The target is bacterial thioredoxin.

Target sequence: MVQLTRENFDEEVTEAVGRVLVDFWGPGCGPCRVMESVLEAVAARHPEVKVAQLDVAEHPDIAWAFRIVSVPTLLLFRDGVPVGEIVGAVPASRVEKLLAAA

Starting antibody Fv, with VH and VL each numbered sequentially: VH: EVQLVESGGGLVQPGGSLRLSCAASGFTKHFLWAHWVRQAPGKGLEWVASINIHLGNTYYADSVKGRFTISADTSKNTAYLQMNSLRAEDTAVYYCARNTLKGLDYWGQGTLVTVSS VL: DIQMTQSPSSLSASVGDRVTITCRASQRDDLIDYLAWYQQKPGKAPKLLIYSGTNLNSGVPSRFSGSRSGTDFTLTISSLQPEDFATYYCQQLGDDLRTTFGQGTKVEIK

Co-folded model of the target and the binder:
């Protein structure tokens, strides 16, 4: 999974063509580890979707820009535009549903 | 260049309504949130409302909740603030603002709303 | 709404002085710790100076700096210039996605 930073966010997400699924996570977050496992499974099933992660403790400015105030939070981007959101850890089927709707 | 222009301010009687507009140019795909911030004469900044332009989520200050409605039209690059049941304490300069990955770094010049008899 | 306590409410200073303004965040337990500083001159819109507590925005002179100690955030102007006489505001994002500004600090010529 792509690790997002302030330096690569625009290249990997804002200017990317197609779907990008961004996992906002933080250290010491048990549900974030659950969500990471879910996203690994989803990424294996959807090689056309870029799956990326952002550490909100390292990049609070990016989290603020998208109004992320709790973790885990999943944002789906299409062509650099947010089109869907899931707050909290969810089963892979919920993530699959989000992808199908976009 | 990014530019935000507010319009729709004016004089209105208590209980009346106004609709403010904030037209944005030069900044389309990266405008994620639109904000309204007001400043009463001689007073500080007060956040009023925010909208996620693409997902439609809205948030309001308690002082305006139920009376004001924020909306956006992405096809026109414009955010709106519908203000109903206006009171004297709503008298202020109303700024629209947009954020980037940093903070509220794009602001309009403001539009004055005066609520008086 | 989250309360922001900004102090002092006003101060008088001379060109060349070191100026310090403090913004105390209300008690928060969230993981995301963001505060911004704005400068506003009369009749003008606010201007972003510092984001994410300590980062200088593009085009802002290096005499401005931001720092943090616990829940206290500090804006420092190391050597005050004539163009720095203005009102300064801090801003924080709440965990309910509401935004709060401090009450403002007016910096006046002594």
């Amino acid at each position: 999974m792509v690790q997002l930073t302030r330096e690569n966010f625009d290249e990997e997400v804002t200017e990317a063509v197609g779907r990008v699924l961004v996992d906002f996570w933080g250290p010491g977050c048990g549900p974030c580890r659950v969500m990471e496992s879910v996203l690994e499974a989803v990424a294996a099933r959807h090689p056309e979707v870029k799956v990326a992660q952002l550490d909100v403790a390292e990049h609070p400015d990016i989290a603020w820009a998208f109004r992320i105030v709790s973790v885990p939070t999943l944002l789906l981007f299409r062509d650099g535009v947010p089109v869907g959101e899931i707050v909290g850890a969810v089963p892979a089927s919920r993530v699959e549903k989000l992808l199908a709707a976009a | 260049e990014v530019q935000l222009v507010e319009s729709g301010g004016g004089l209105v009687q208590p209980g009346g309504s106004l609709r403010l507009s904030c037209a944005a140019s030069g900044f389309t795909k990266h405008f994620l949130w639109a904000h309204w911030v007001r400043q009463a004469p001689g007073k500080g900044l007060e956040w009023v409302a925010s909208i996620n332009i693409h997902l439609g989520n809205t948030y309001y200050a308690d002082s305006v909740k139920g009376r004001f409605t924020i909306s956006a039209d992405t096809s026109k690059n414009t955010a709106y603030l519908q203000m109903n049941s206006l009171r004297a304490e709503d008298t202020a300069v109303y700024y629209c603002a947009r954020n980037t990955l940093k903070g509220l770094d794009y602001w309009g010049q403001g539009t004055l709303v005066t609520v008086s008899s | 709404d989250i309360q922001m306590t900004q102090s002092p409410s006003s101060l008088s200073a001379s060109v060349g002085d070191r100026v310090t303004i403090t913004c105390r965040a209300s008690q928060r337990d969230d993981l995301i710790d963001y505060l911004a500083w704005y400068q506003q001159k009369p009749g003008k819109a606010p201007k972003l100076l510092i984001y994410s507590g300590t980062n200088l925005n593009s085009g802002v002179p290096s005499r401005f700096s931001g720092s943090r100690s616990g829940t206290d955030f500090t804006l420092t102007i190391s050597s005050l210039q004539p163009e720095d006489f203005a009102t300064y505001y801090c801003q924080q994002l709440g965990d309910d996605l509401r935004t709060t500004f401090g009450q403002g600090t007016k910096v006046e010529i002594k």

All structures and binding changes here are computed predictions, not experimental observations.

## Step 1: VH T100P

VH T100, in CDR-H3, only grazes target A65. With proline here, the predicted interface is likely better than that of the starting design, and this variant becomes the template, the design on which further mutations are made.

Proline also only grazes A65, but contacts shift around it. VH K102 gains a salt bridge to target D10, VH L55 reaches target E85, and VH N99 trades target W64 and A65 for a hydrogen bond to R67. VL I32 loses target A63. Proline restricts the backbone, so it may help by shaping the loop.

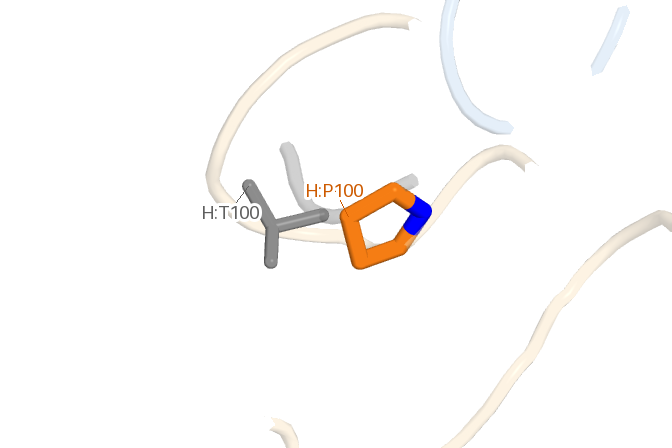
VH T100P, with no target residue near enough to draw; close-ups show the old side chain in gray, the new in orange and target residues in blue. Throughout, dashed lines are the polar contacts of just the one model drawn; the description keeps to bonds found in a majority of the models.

## Step 2: VH L32F/K102W

VH L32, in CDR-H1, lies against target A65 and F66, while VH K102 pairs with target D10. The two mutations together are expected to raise affinity, and both enter the template.

VH F32 contacts target F66 and P82. VH W102 hydrogen-bonds to target D10 and covers R6, F9 and I62, so its indole keeps a polar link while adding nonpolar contact. Either ring could explain the gain.

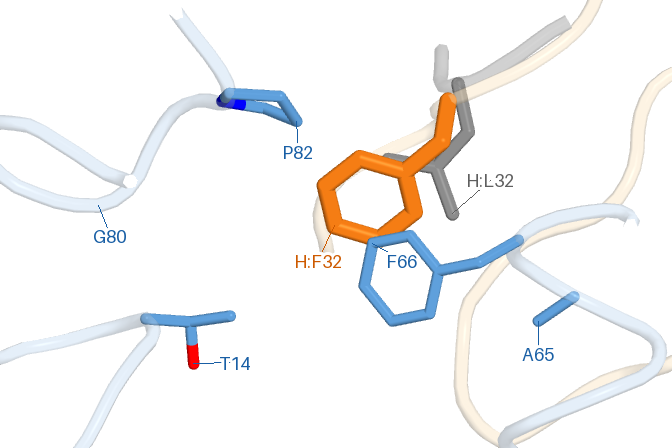
VH L32F with target T14, A65, F66, G80 and P82.

## Step 3: VH F32I

VH F32 rests on target F66 and P82. The prediction for isoleucine is unfavorable, and phenylalanine stays.

Isoleucine reaches the same residues, so the contacts alone do not explain the loss. A flat ring may fit them better than a branched chain.

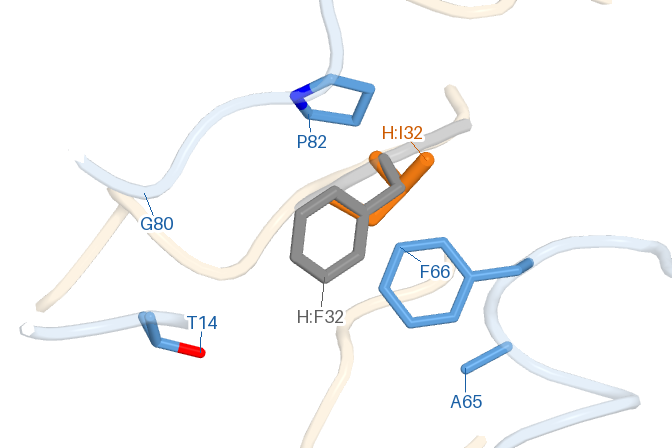
VH F32I with target T14, A65, F66, G80 and P82.

## Step 4: VH L101F and VL G94Y

VH L101 nestles against target F9, I62 and F66; VL G94, in CDR-L3, only brushes target V69. Relative to the template, the pair sharply lowers predicted affinity and is dropped.

The variant cannot be placed on the target with confidence. Both mutations add bulk, so crowding is plausible, but neither can be blamed individually.

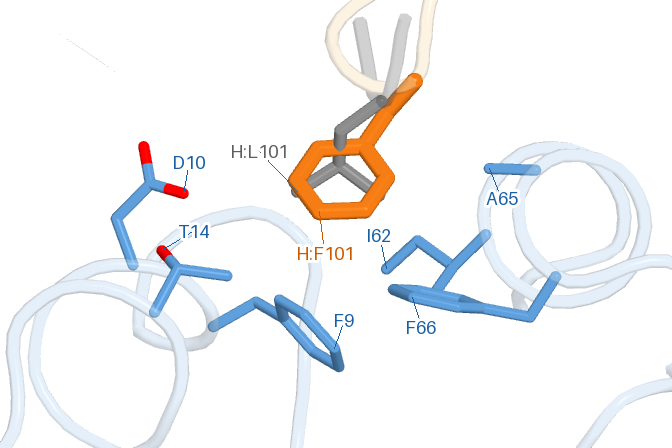
VH L101F with target F9, D10, T14, I62, A65 and F66.

## Step 5: VL Y34E

VL Y34, in CDR-L1, lies on target W64, I68 and V69 and hydrogen-bonds to the backbone of A63, W64 and I68. With glutamate, the modelled interface is likely far worse than the template's, so tyrosine is kept.

No reliable binding pose emerges. A negative charge is probably costly to bury against this nonpolar patch.

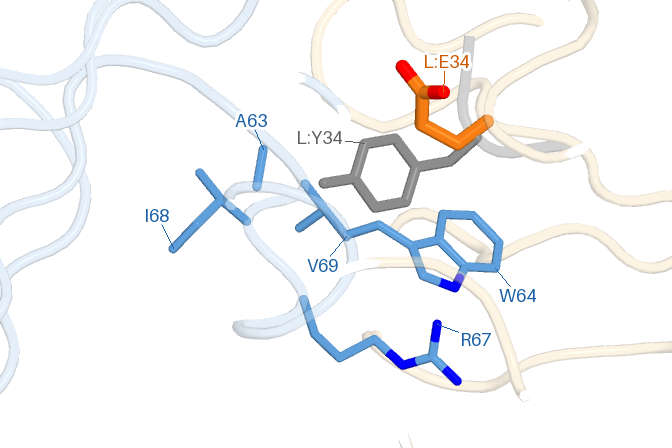
VL Y34E, laid onto the earlier design's pose, with target A63, W64, R67, I68 and V69.

## Step 6: VL T99D

VL T99, in CDR-L3, makes no consistent contact with the target. Aspartate is expected to raise affinity and is carried forward.

VL D99 forms a salt bridge with target R67. VH H35 and N99 lose their hydrogen bonds to that arginine, though H35 now lies against it. A complementary charge apparently serves R67 better than those neutral partners did.

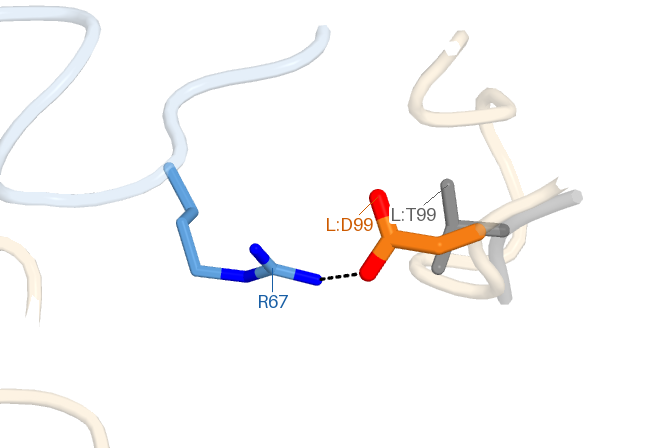
VL T99D with target R67.

## Step 7: VH F32W/N99S

VH F32 contacts target F66 and P82, and VH N99 now hydrogen-bonds to the backbone of target W64. The computed effect of the pair is strongly unfavorable, and the template stands.

Tryptophan keeps both partners, but serine loses the hydrogen bond and only skims target A65. VH W33 stops packing against target F66 and VH L55 leaves P82, while VH N57 gains a hydrogen bond to target E85. The larger ring, the shorter polar side chain or both may be responsible.

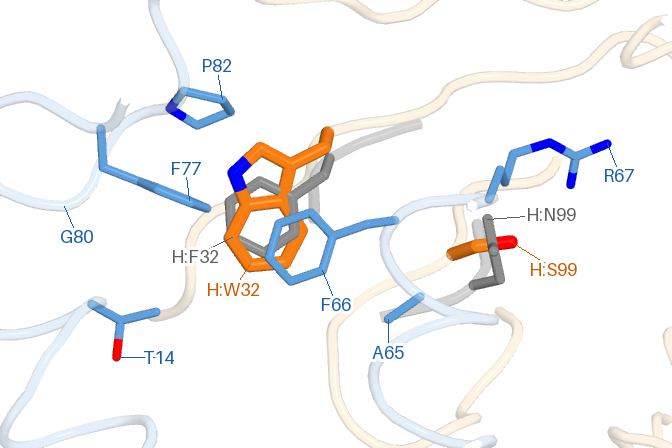
VH F32W/N99S with target T14, A65, F66, R67, F77, G80 and P82.

## Step 8: VH S50T

VH S50, in CDR-H2, makes only glancing contact with target R67. Against the template, threonine lowers predicted affinity and is not kept.

Its contact with R67 is just as marginal, which leaves the loss unexplained.

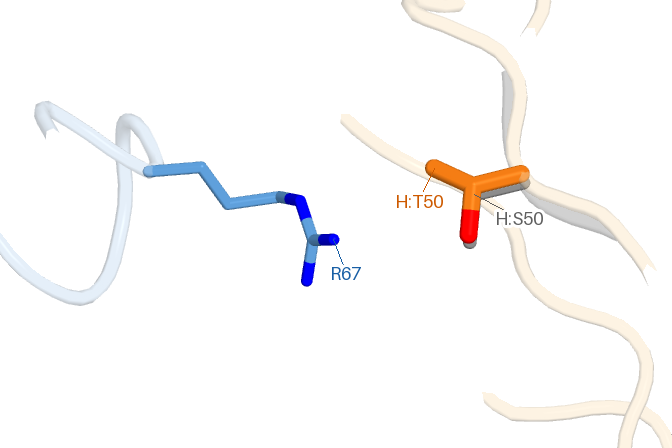
VH S50T with target R67.

## Step 9: VH L55F

VH L55, in CDR-H2, lies along the target strand at P82, V83, G84 and E85. With phenylalanine, the predicted interface is likely much worse than the template's, so leucine remains.

The ring keeps these contacts and adds target L75. Touching more residues need not mean fitting better: the rigid ring may sit poorly against the strand.

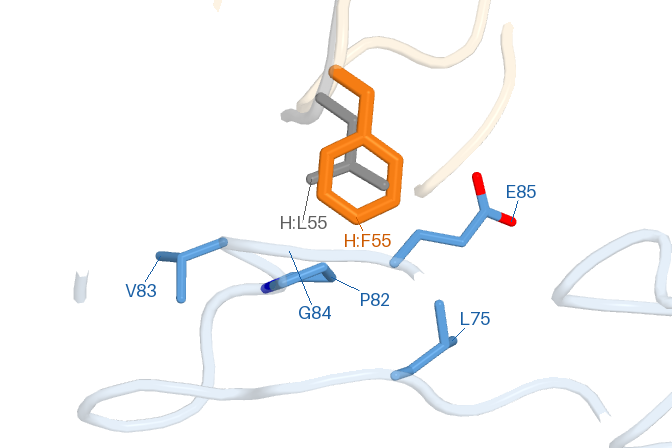
VH L55F with target L75, P82, V83, G84 and E85.

## Step 10: VH H54K

VH H54 sits against target V81 and P82. Lysine is expected to lower affinity greatly and is discarded.

It touches the same residues, while VL Y34 gains target A63 and VL Y51 loses target W64. These shifts do not clearly account for so large a loss. A flexible, charged chain may suit valine and proline less than a compact ring does.

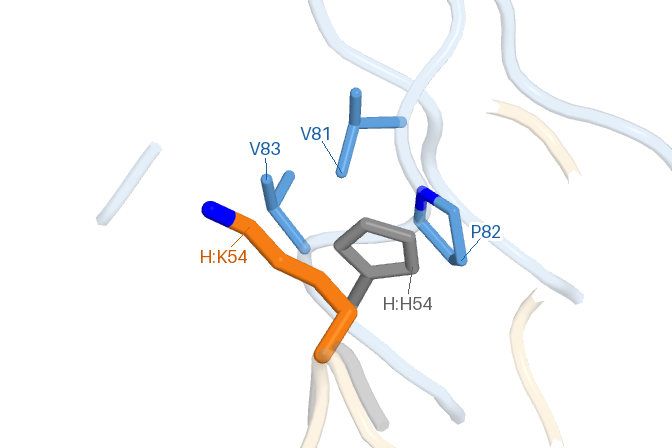
VH H54K with target V81, P82 and V83.

## Step 11: VH L55Y

VH L55 again starts on target P82 through E85. The prediction for tyrosine is strongly unfavorable, and the template is unchanged.

Tyrosine contacts target P82, V83 and E85 and hydrogen-bonds to the G84 backbone, but VH W33 loses both its packing and its backbone hydrogen bond with target F66. Together with L55F, this suggests that the position accommodates leucine better than an aromatic ring.

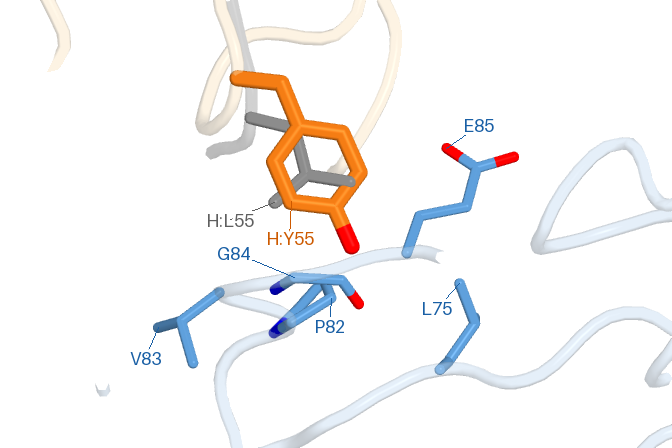
VH L55Y with target L75, P82, V83, G84 and E85.

## Step 12: VH H35E and VL L93Y

VH H35 leans on target R67, and VL L93 on target R67 and V69. With the template as baseline, the pair cuts predicted affinity severely, and neither mutation is retained.

The prediction yields no dependable pose. A second acid near R67 might compete with VL D99, or tyrosine might crowd the loop; this step cannot separate the two.

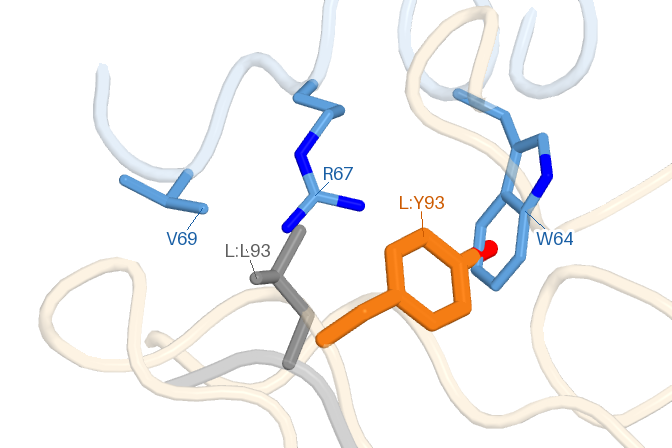
VL L93Y, laid onto the earlier design's pose, with target W64, R67 and V69.

## Step 13: VH F32L and VL L31I

VH F32 contacts target F66 and P82, and VL L31 contacts target G26. The variant's modelled interface is likely worse than the template's, so it is set aside.

VH L32 trades target P82 for A65, while VL I31 keeps G26 and adds C29 and V71. VH H35 regains its hydrogen bond to target R67, but VH W33 loses packing on target F66 and VL Y34 loses its hydrogen bond to target I68. The losses may outweigh the gains, though the cause could lie in either mutation.

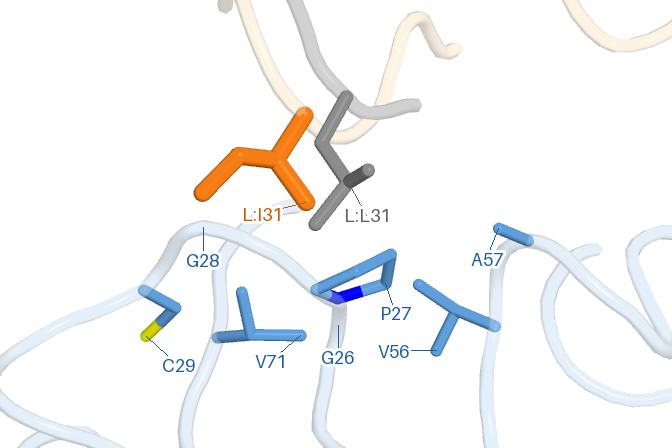
VL L31I with target G26, P27, G28, C29, V56, A57 and V71.

## Step 14: VL Y34I

VL Y34 covers target W64, I68 and V69 and hydrogen-bonds to the I68 backbone. Isoleucine is expected to leave affinity essentially intact; with no gain, the template keeps tyrosine.

Isoleucine retains only target V69, while VL L31 picks up target C29. Since glutamate fares so poorly here, nonpolar character seems to matter more than the ring or its hydrogen bond.

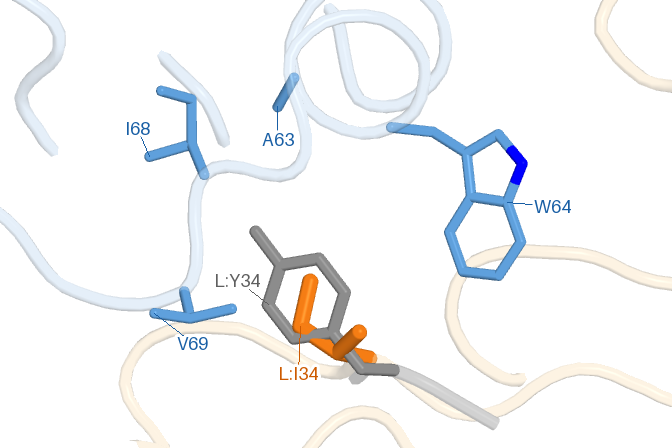
VL Y34I with target A63, W64, I68 and V69.

## Step 15: VH H30R and VL Y34F

VH H30 hydrogen-bonds to target D10 and rests on T14. VL Y34 contacts target W64, I68 and V69, with its hydrogen bond to I68. The computed effect of the pair is about neutral, and the template stays.

Arginine gives up both contacts and only brushes target E15. Phenylalanine loses the hydrogen bond but keeps the packing and adds target R67, to which VH H35 again hydrogen-bonds. Both lost bonds appear dispensable, although opposing effects could be cancelling.

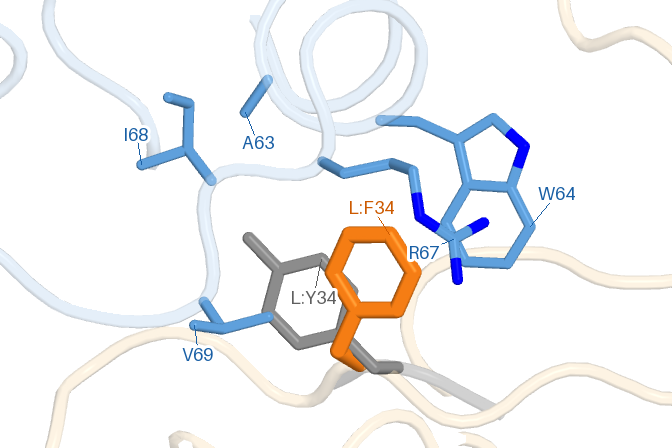
VL Y34F with target A63, W64, R67, I68 and V69.

## Step 16: VH F32L

VH F32 spans target F66 and P82. Compared with the template, leucine alone lowers predicted affinity, so phenylalanine is retained.

Leucine contacts target A65 and F66 but misses P82, and VH W33 again loses its packing on F66. This mutation could therefore explain step 13 by itself. Isoleucine reaches P82 and still does worse, so the ring's shape probably matters beyond its reach.

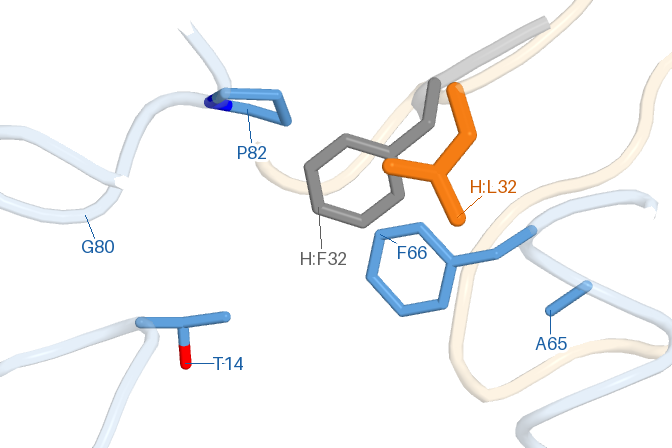
VH F32L with target T14, A65, F66, G80 and P82.

## What the target favors

The best design comes from step 6 and carries VH L32F/T100P/K102W and VL T99D. It is predicted to bind far better than the starting design, with a confidently modelled interface.

Final sequence: VH: EVQLVESGGGLVQPGGSLRLSCAASGFTKHFFWAHWVRQAPGKGLEWVASINIHLGNTYYADSVKGRFTISADTSKNTAYLQMNSLRAEDTAVYYCARNPLWGLDYWGQGTLVTVSS VL: DIQMTQSPSSLSASVGDRVTITCRASQRDDLIDYLAWYQQKPGKAPKLLIYSGTNLNSGVPSRFSGSRSGTDFTLTISSLQPEDFATYYCQQLGDDLRDTFGQGTKVEIK

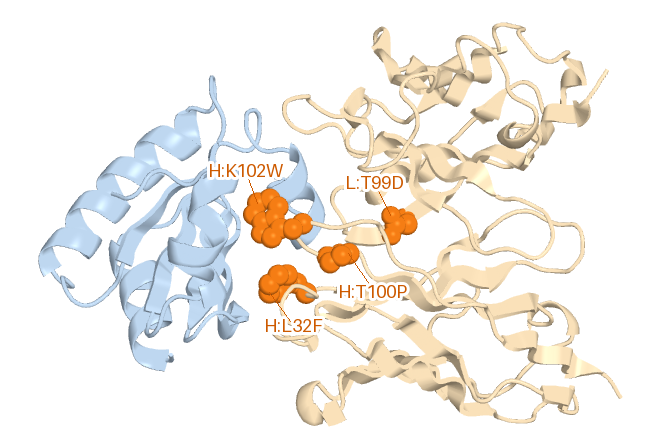
The whole final complex, with the target in pale blue, the binder in pale orange and side chains that differ from the start as orange spheres.

The predictions favor well-fitted nonpolar contacts supported by a specific charge pair. Target F66 and P82 prefer phenylalanine at VH 32 over leucine or isoleucine. Target R67 favors aspartate at VL 99 and is flanked by VH W33 and H35 and VL L93 and L97. In CDR-H3, proline at VH 100 probably sets the loop's shape, while L101 and W102 cover target F9 and I62, though the tryptophan's contribution is never isolated. The target strand from V81 to E85 favors histidine at VH 54 and leucine at VH 55, and the patch around target V69 accepts tyrosine or a nonpolar side chain at VL 34.

The predictions argue against glutamate at VL 34, lysine at VH 54, phenylalanine or tyrosine at VH 55, and threonine at VH 50. The pairs VH F32W/N99S, VH L101F with VL G94Y, and VH H35E with VL L93Y are also strongly disfavored, though only as combinations.